A binder for this site on the cell wall hydrolase SleB domain-containing protein has to cope with mixed chemistry. Leucine, valine and aromatic side chains lie close to lysines and glutamates, so covering the greasy surface risks stripping water from a charge and offering it nothing in return.

The target sequence: MKLTAIIVSFLLSFNGTVEAAPTLKEQKQINCIATAVYFEARGSSTEGQAAVGQVIRNRVNSVGFPQTYCGVVYQKGQFSWTKHKNLKIKDRKSWEEAKKIAAVTYYLGWPDSLVGNSTYFHSGKKPYWTKSVSKVTKIDGHKFYQIKS

The starting design, a helical minibinder of 63 residues: DEASDDGAVRMYRLSLRALRARRRAAGLDSPEALREAEERINRIFAPYFSPELLRRAREAWRE

Computed backbone of the complex, before any changes:
Amino acid sequence: MKLTAIIVSFLLSFNGTVEAAPTLKEQKQINCIATAVYFEARGSSTEGQAAVGQVIRNRVNSVGFPQTYCGVVYQKGQFSWTKHKNLKIKDRKSWEEAKKIAAVTYYLGWPDSLVGNSTYFHSGKKPYWTKSVSKVTKIDGHKFYQIKS
Amino acid sequence: DEASDDGAVRMYRLSLRALRARRRAAGLDSPEALREAEERINRIFAPYFSPELLRRAREAWRE
Repeated sequence: MKLTAIIVSFLLSFNGTVEAAPTLKEQKQINCIATAVYFEARGSSTEGQAAVGQVIRNRVNSVGFPQTYCGVVYQKGQFSWTKHKNLKIKDRKSWEEAKKIAAVTYYLGWPDSLVGNSTYFHSGKKPYWTKSVSKVTKIDGHKFYQIKS
Repeated sequence: DEASDDGAVRMYRLSLRALRARRRAAGLDSPEALREAEERINRIFAPYFSPELLRRAREAWRE
């Protein structure tokens, strides 16, 4: 009963972090989310930042995507800024906000009303993959999409 | 700065309410279970939110 085990594990996983604030492994995953939020959504509303974080969380929990946050964020071809070795995070205020969003994303997730099960988003021109998905919402110029049921 | 903190706190409070609703649906919402969850939440998020923001978030958890 894999689905039952996943549901129980999800509900119990919060209990398993009792001993300390983020381990080095958890901190690395949270920083990967924060980096994506920073470069994709800094300057957006808190909702826009949370929405980007939630897409990444939805991917981690979906078949067909890497099962770690760093795996999803650095998946080849997903985020153009990941190609730059010397990219620097210069806006400390935006970085601190991105870290808060990332921590909530990692441990809690965001309400279903925000982006539902969306696993895709874009700004600007409509990508070719929109034929395979349904639009869920638009936040701060980003459009969010989920795979058709 | 303060507006940014208020926004993050508002969204954080919404996430806590959603978590509580999921725990209630799963039958994991005894008063003792909720108090234990609250204490873990405070320890986990202490590096990210000021004590004042954590206190405001606890109010949302109890609602």

Every structure and every effect on binding described here was computed rather than measured. Mutations were always in the binder, and each variant was built on the current lead and compared with it.

## Variant 1: Phe45Tyr

Phe45, in the binder's second helix, lay against the target's Ala103, Val104, Tyr107 and Leu108. Under Phe45Tyr, predicted binding was worse. No reliable pose emerged, but a hydroxyl may have been hard to accommodate in such nonpolar surroundings.

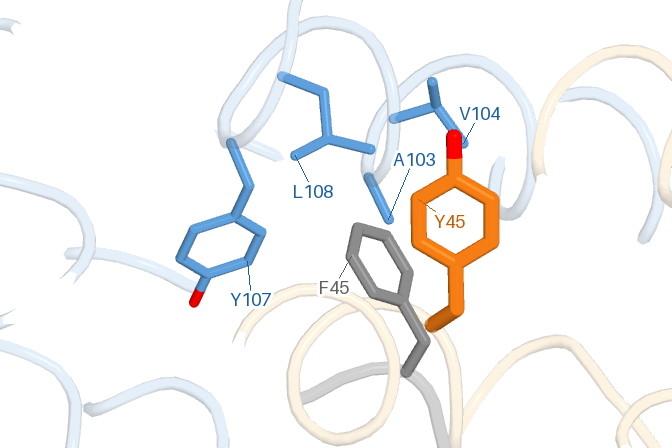
Phe45Tyr overlaid on the earlier pose near target Ala103, Val104, Tyr107 and Leu108, with the old side chain gray, the new one orange and the target's residues blue. Throughout, dashed lines are the polar contacts of just the one model drawn; a bond that most other predictions lack is treated as absent in the text.

## Variant 2: Arg40Phe

Arg40, also in the second helix, only grazed the target's Val18. With phenylalanine there, the binder was predicted to bind less readily. Its placement became uncertain, and so faint an original contact does not explain the loss.

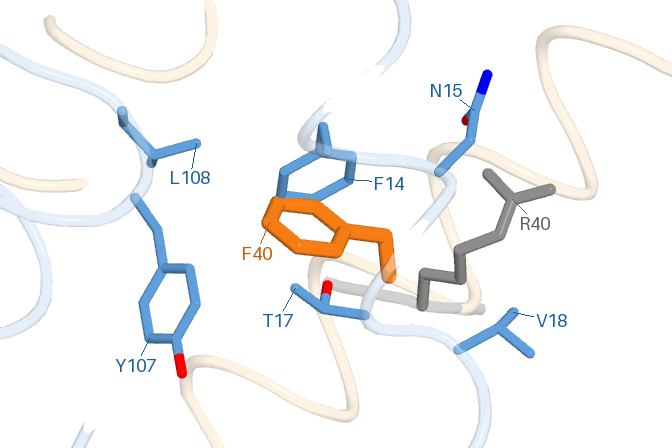
Arg40Phe overlaid on the earlier pose near target Phe14, Asn15, Thr17, Val18, Tyr107 and Leu108.

## Variant 3: Ser15Ala, Ile41Val and Phe45Leu

Ser15, in the first helix, touched the target's Leu108 and hydrogen-bonded to its Gly109 backbone. In the second helix, Ile41 had no steady partner, while Phe45 covered the nonpolar patch described above. The predicted effect of Ser15Ala, Ile41Val and Phe45Leu together was strongly favorable, and this variant became the current lead.

The binder shifted. Ala15 met target Val104, Val41 reached Leu108, and Leu45 merely brushed Val104. The binder's Arg10 gained target Thr46, and its Met11 gained Lys100 and Ile101 while leaving Leu114. Binder Tyr12 lost Val104 and Leu108. Smaller side chains may have let the helices settle differently, though no single mutation can be credited.

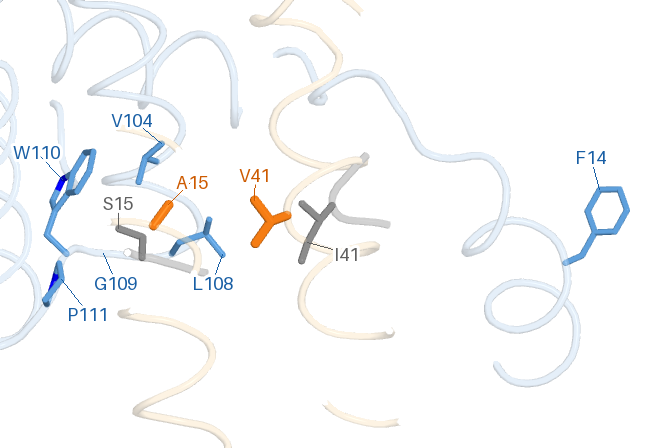
Ser15Ala and Ile41Val near target Val104, Leu108, Gly109, Trp110 and Pro111.

## Variant 4: Arg10Glu, Leu14Val and Phe49Asp

In the first helix, Arg10 touched target Thr46 and formed a salt bridge with Glu47, while Leu14 rested on Trp110 and Pro111. Phe49, in a loop, leaned on the target's Lys100. With Arg10Glu, Leu14Val and Phe49Asp all made, recognition was expected to deteriorate sharply. There was no dependable pose. Charge repulsion from Glu47 and lost nonpolar packing are both plausible causes, but they cannot be separated here.

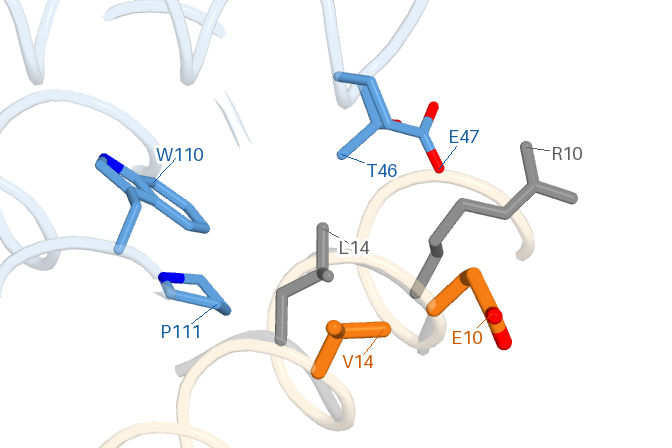
Arg10Glu and Leu14Val overlaid on the earlier pose near target Thr46, Glu47, Trp110 and Pro111.

## Variant 5: Leu14Lys

This time Leu14, the partner of target Trp110 and Pro111, changed alone. Against the current lead, Leu14Lys lost heavily on predicted affinity. Lysine kept only Pro111, and the binder moved, pulling its Arg10 off target Thr46 and its Met11 off Lys100 and Ile101. New contacts from Met11 and Ala15 did not compensate. A flexible, charged side chain was probably a poor cover for the tryptophan ring.

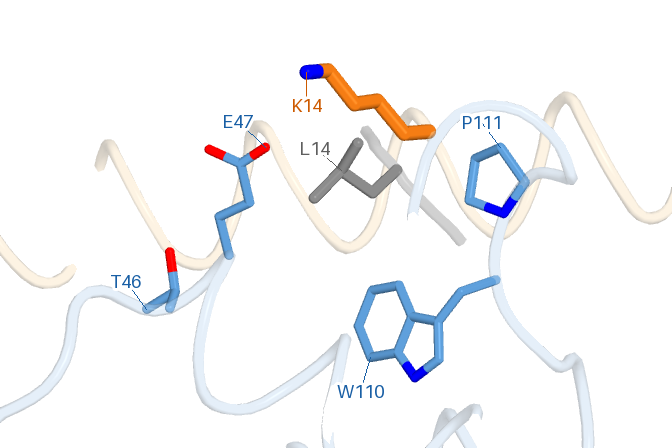
Leu14Lys near target Thr46, Glu47, Trp110 and Pro111.

## Variant 6: Arg10His

Arg10 supplied the salt bridge to the target's Glu47 and packed against Thr46. Taken on its own, Arg10His appeared to disfavor modelled binding. Histidine touched both residues, but a hydrogen bond replaced the salt bridge. The binder's Ala15 also lost target Val104, and its Ile44 lost Leu108. A shorter, mostly neutral side chain seemed a weaker match for glutamate.

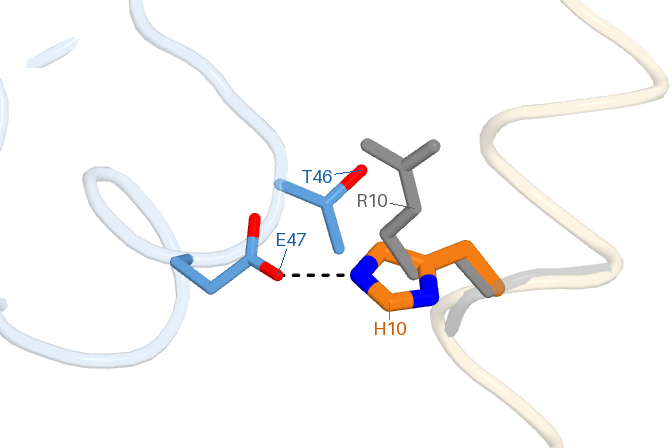
Arg10His near target Thr46 and Glu47.

## Variant 7: Ala18Glu

Ala18, in the first helix, sat against the target's Trp110 and Pro111. Under Ala18Glu, computed binding was much worse. Glutamate retained Pro111 but lost Trp110, suggesting that a carboxylate, which is costly to take out of water, suited this nonpolar loop badly.

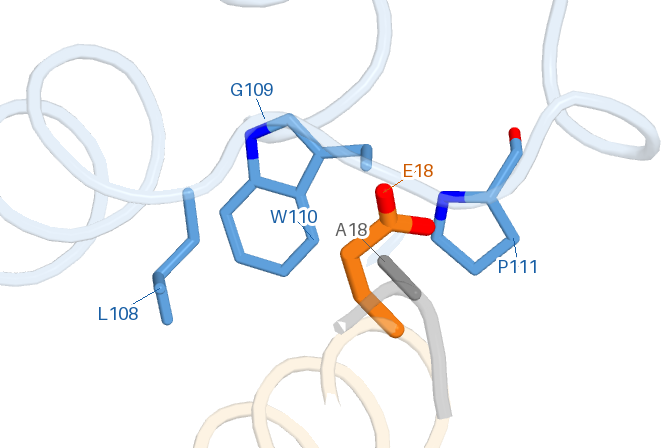
Ala18Glu near target Leu108, Gly109, Trp110 and Pro111.

## Variant 8: Tyr48Phe

Tyr48, in the loop after the second helix, touched target Ala103. With phenylalanine in its place, the binder was predicted to bind about as before, so the lead stayed. The ring kept Ala103 and added Pro22 and Tyr107. The hydroxyl seemed dispensable, and the extra contacts brought no clear benefit.

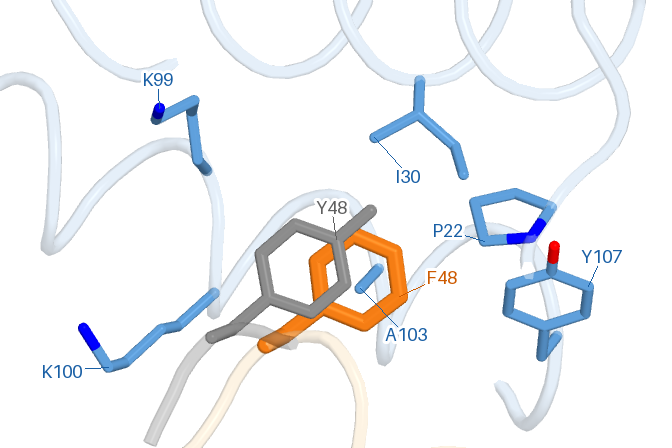
Tyr48Phe near target Pro22, Lys99, Lys100, Ala103 and Tyr107.

## Variant 9: Ala18Phe

Ala18 offered target Trp110 and Pro111 just a methyl group. The predicted effect of Ala18Phe was essentially neutral, and it was not kept. Phenylalanine held both partners and added Gly109, while other contacts were gained and lost across the interface. Since a large ring fitted, glutamate's trouble here was more likely charge than size.

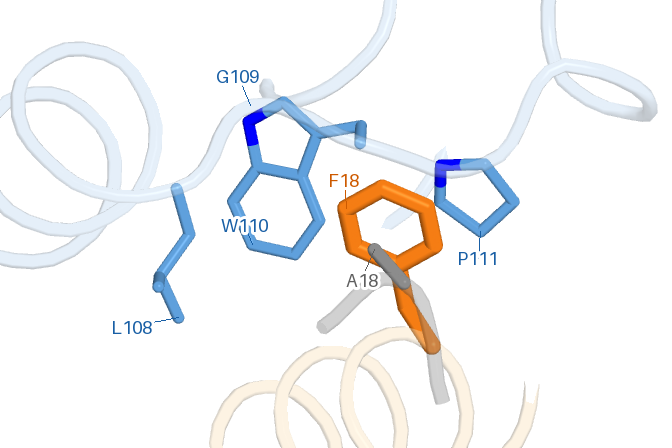
Ala18Phe near target Leu108, Gly109, Trp110 and Pro111.

## Variant 10: Leu14Tyr

Leu14 presented a compact, branched surface to target Trp110 and Pro111. Once Leu14Tyr was made, recognition was predicted to decline. Yet tyrosine kept both partners and added packing and a hydrogen bond with Glu47, while the binder's Arg10 gained a hydrogen bond to target Thr46. The contacts leave this loss unexplained.

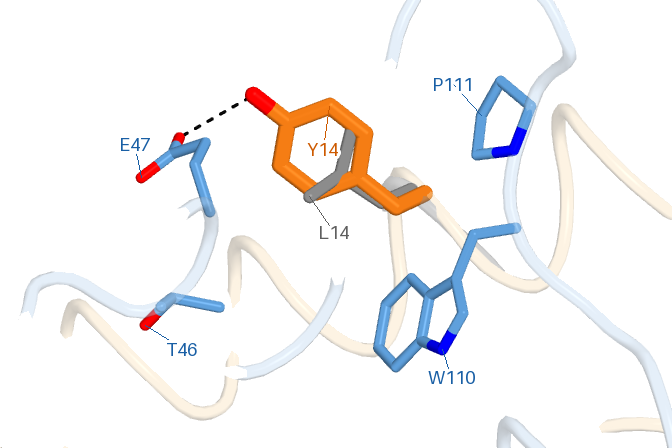
Leu14Tyr near target Thr46, Glu47, Trp110 and Pro111.

## Variant 11: Arg17Gln

Arg17, in the first helix, made only glancing contact with target Pro111. Against the current lead, Arg17Gln roughly tied on predicted affinity and was not adopted. Glutamine settled against Pro111, and the positive charge apparently mattered little at this edge.

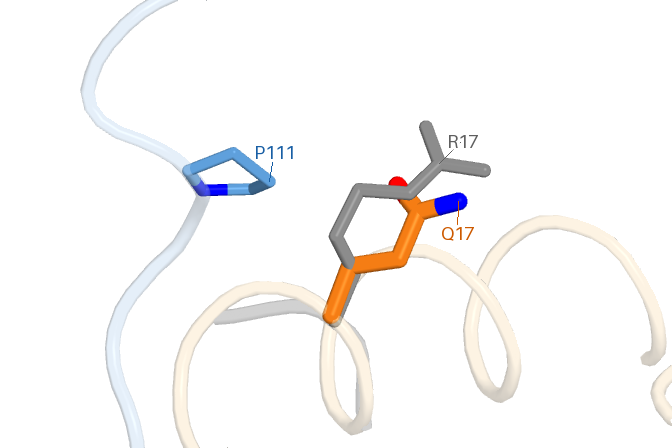
Arg17Gln beside target Pro111.

## Variant 12: Tyr48Asp

The ring of Tyr48 rested on target Ala103. By itself, Tyr48Asp appeared to weaken predicted binding. Aspartate instead touched Lys100 and hydrogen-bonded to it through the backbone, with no salt bridge. The binder's Val41 lost target Leu108, and its Pro47 lost Pro22. Given that phenylalanine was tolerated, the ring's packing was probably what was missed.

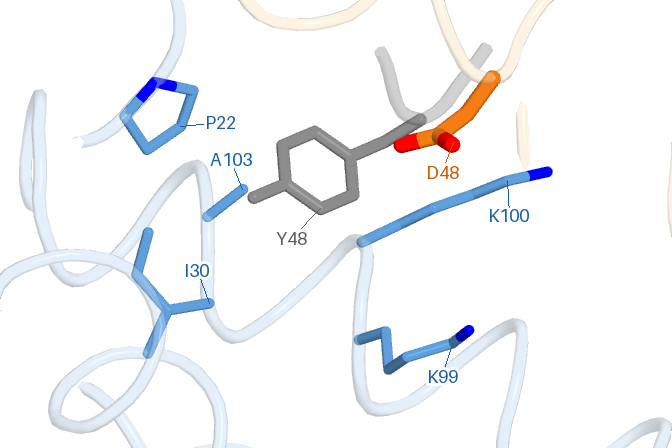
Tyr48Asp near target Pro22, Lys99, Lys100 and Ala103.

## Variant 13: Ala15Lys

Ala15 nestled against the target's Val104. Under Ala15Lys, modelled binding was far worse, and the binder could not be placed with confidence. A long, charged side chain probably found neither room nor water at this close approach.

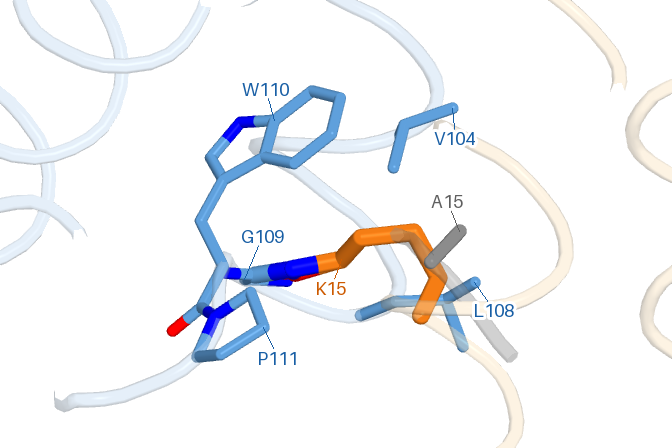
Ala15Lys overlaid on the earlier pose near target Val104, Leu108, Gly109, Trp110 and Pro111.

## Variant 14: Met11Ile

Met11, in the first helix, reached target Thr46, Lys100, Ile101 and Trp110. Carrying Met11Ile, the binder was predicted to bind more readily, and this became the current lead. Isoleucine kept only Lys100 and Ile101. The binder's Ala8 and Tyr48 also engaged target Lys100, by packing and a backbone hydrogen bond respectively, although its Val41 left Leu108. A stiffer, more compact side chain may have seated this region better.

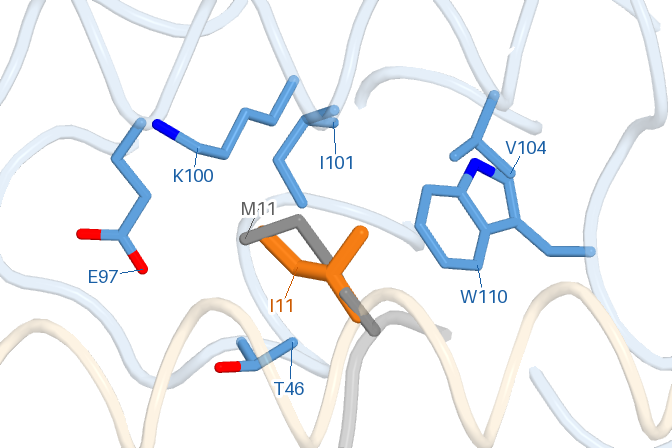
Met11Ile near target Thr46, Lys100, Ile101, Val104 and Trp110.

## Variant 15: Leu14Lys with Ile11 in place

In the new lead, Leu14 lay against target Glu47 and Trp110. The predicted effect of Leu14Lys was strongly unfavorable. Lysine touched only Pro111 and made no salt bridge with Glu47. The binder shifted, its Arg10, Ile11 and Ala18 losing target Thr46, Lys100 and Trp110 respectively, despite some gains along the second helix. As before, leucine's packing on the tryptophan seemed hard to replace with a charge.

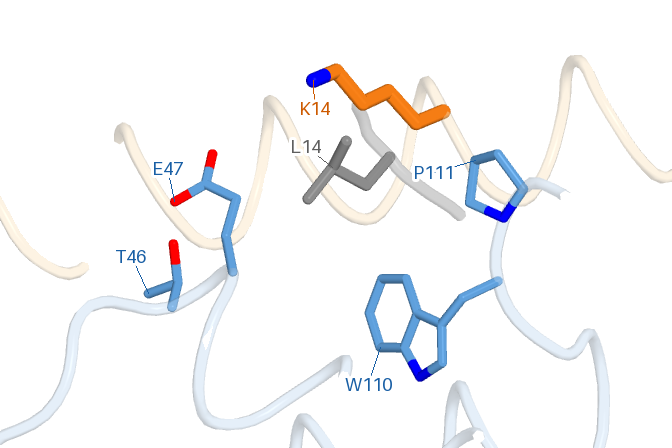
Leu14Lys near target Thr46, Glu47, Trp110 and Pro111.

## Variant 16: Asp6Arg

Asp6, early in the first helix, had no lasting contact with the target. With Asp6Arg made, recognition was predicted to improve, and the variant became the current lead. Arginine found no steady partner either, so direct contacts cannot account for the gain. Longer-range electrostatics or arginine's greater preference for helices might have contributed.

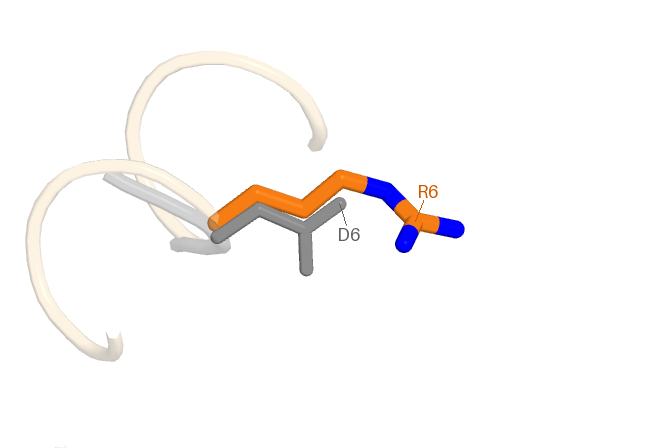
Asp6Arg, with no target residue close enough to be drawn.

## Variant 17: Leu14Val, Ile44Val and Tyr48Arg

Leu14 touched target Glu47 and Trp110, and Ile44, in the second helix, lay on Tyr107 and Leu108. Tyr48 packed against the target's Lys99 and Ala103, with a backbone hydrogen bond to Lys100. Against the current lead, the combination of Leu14Val, Ile44Val and Tyr48Arg lost by a wide margin on predicted affinity. No trustworthy pose remained. Shorter side chains may have left gaps, and arginine may have been repelled by the lysines, but the blame cannot be divided.

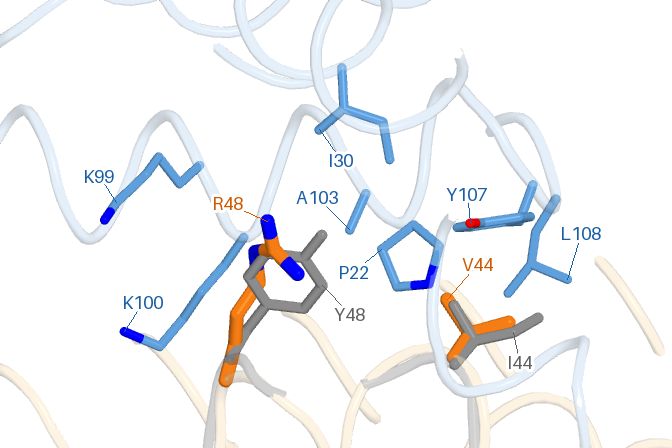
Ile44Val and Tyr48Arg overlaid on the earlier pose near target Lys99, Lys100, Ala103, Tyr107 and Leu108.

## What the target wants

The best design was variant 16, carrying Asp6Arg, Met11Ile, Ser15Ala, Ile41Val and Phe45Leu. It had a confidently modelled interface and far better predicted binding than the start.

Its sequence: DEASDRGAVRIYRLALRALRARRRAAGLDSPEALREAEERVNRILAPYFSPELLRRAREAWRE

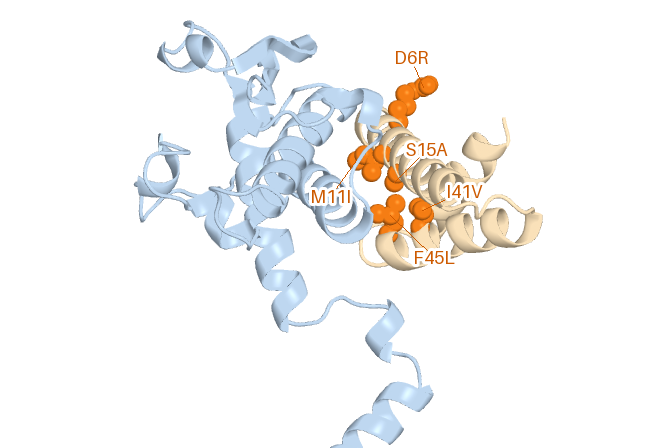
The final complex, with the target pale blue, the binder pale orange and side chains that differ from the start as orange spheres.

The predictions favor a largely nonpolar face on the binder's first helix: isoleucine at 11 against target Lys100 and Ile101, a small residue at 15 against Val104, leucine at 14 against Trp110, and alanine or phenylalanine at 18 against Trp110 and Pro111. Beside that face, they favor arginine at 10 to pair with target Glu47. Arginine at 6 was also preferred, without a direct partner.

Further along, the model favored an aromatic ring at binder position 48, near target Ala103. The binder's Leu19, Arg22 and Ile44 gathered around target Leu108, its Phe49 lay on Lys100, and its Asp1 formed a salt bridge with Lys93, but none of these was tested alone.

Above all, the predictions argue against charge on the nonpolar face, namely lysine at binder positions 14 or 15 and glutamate at 18. They also disfavor histidine at 10, tyrosine at 14, aspartate at 48 and, in the starting design, phenylalanine at 40 or tyrosine at 45. Extra contacts alone were a poor guide to predicted binding.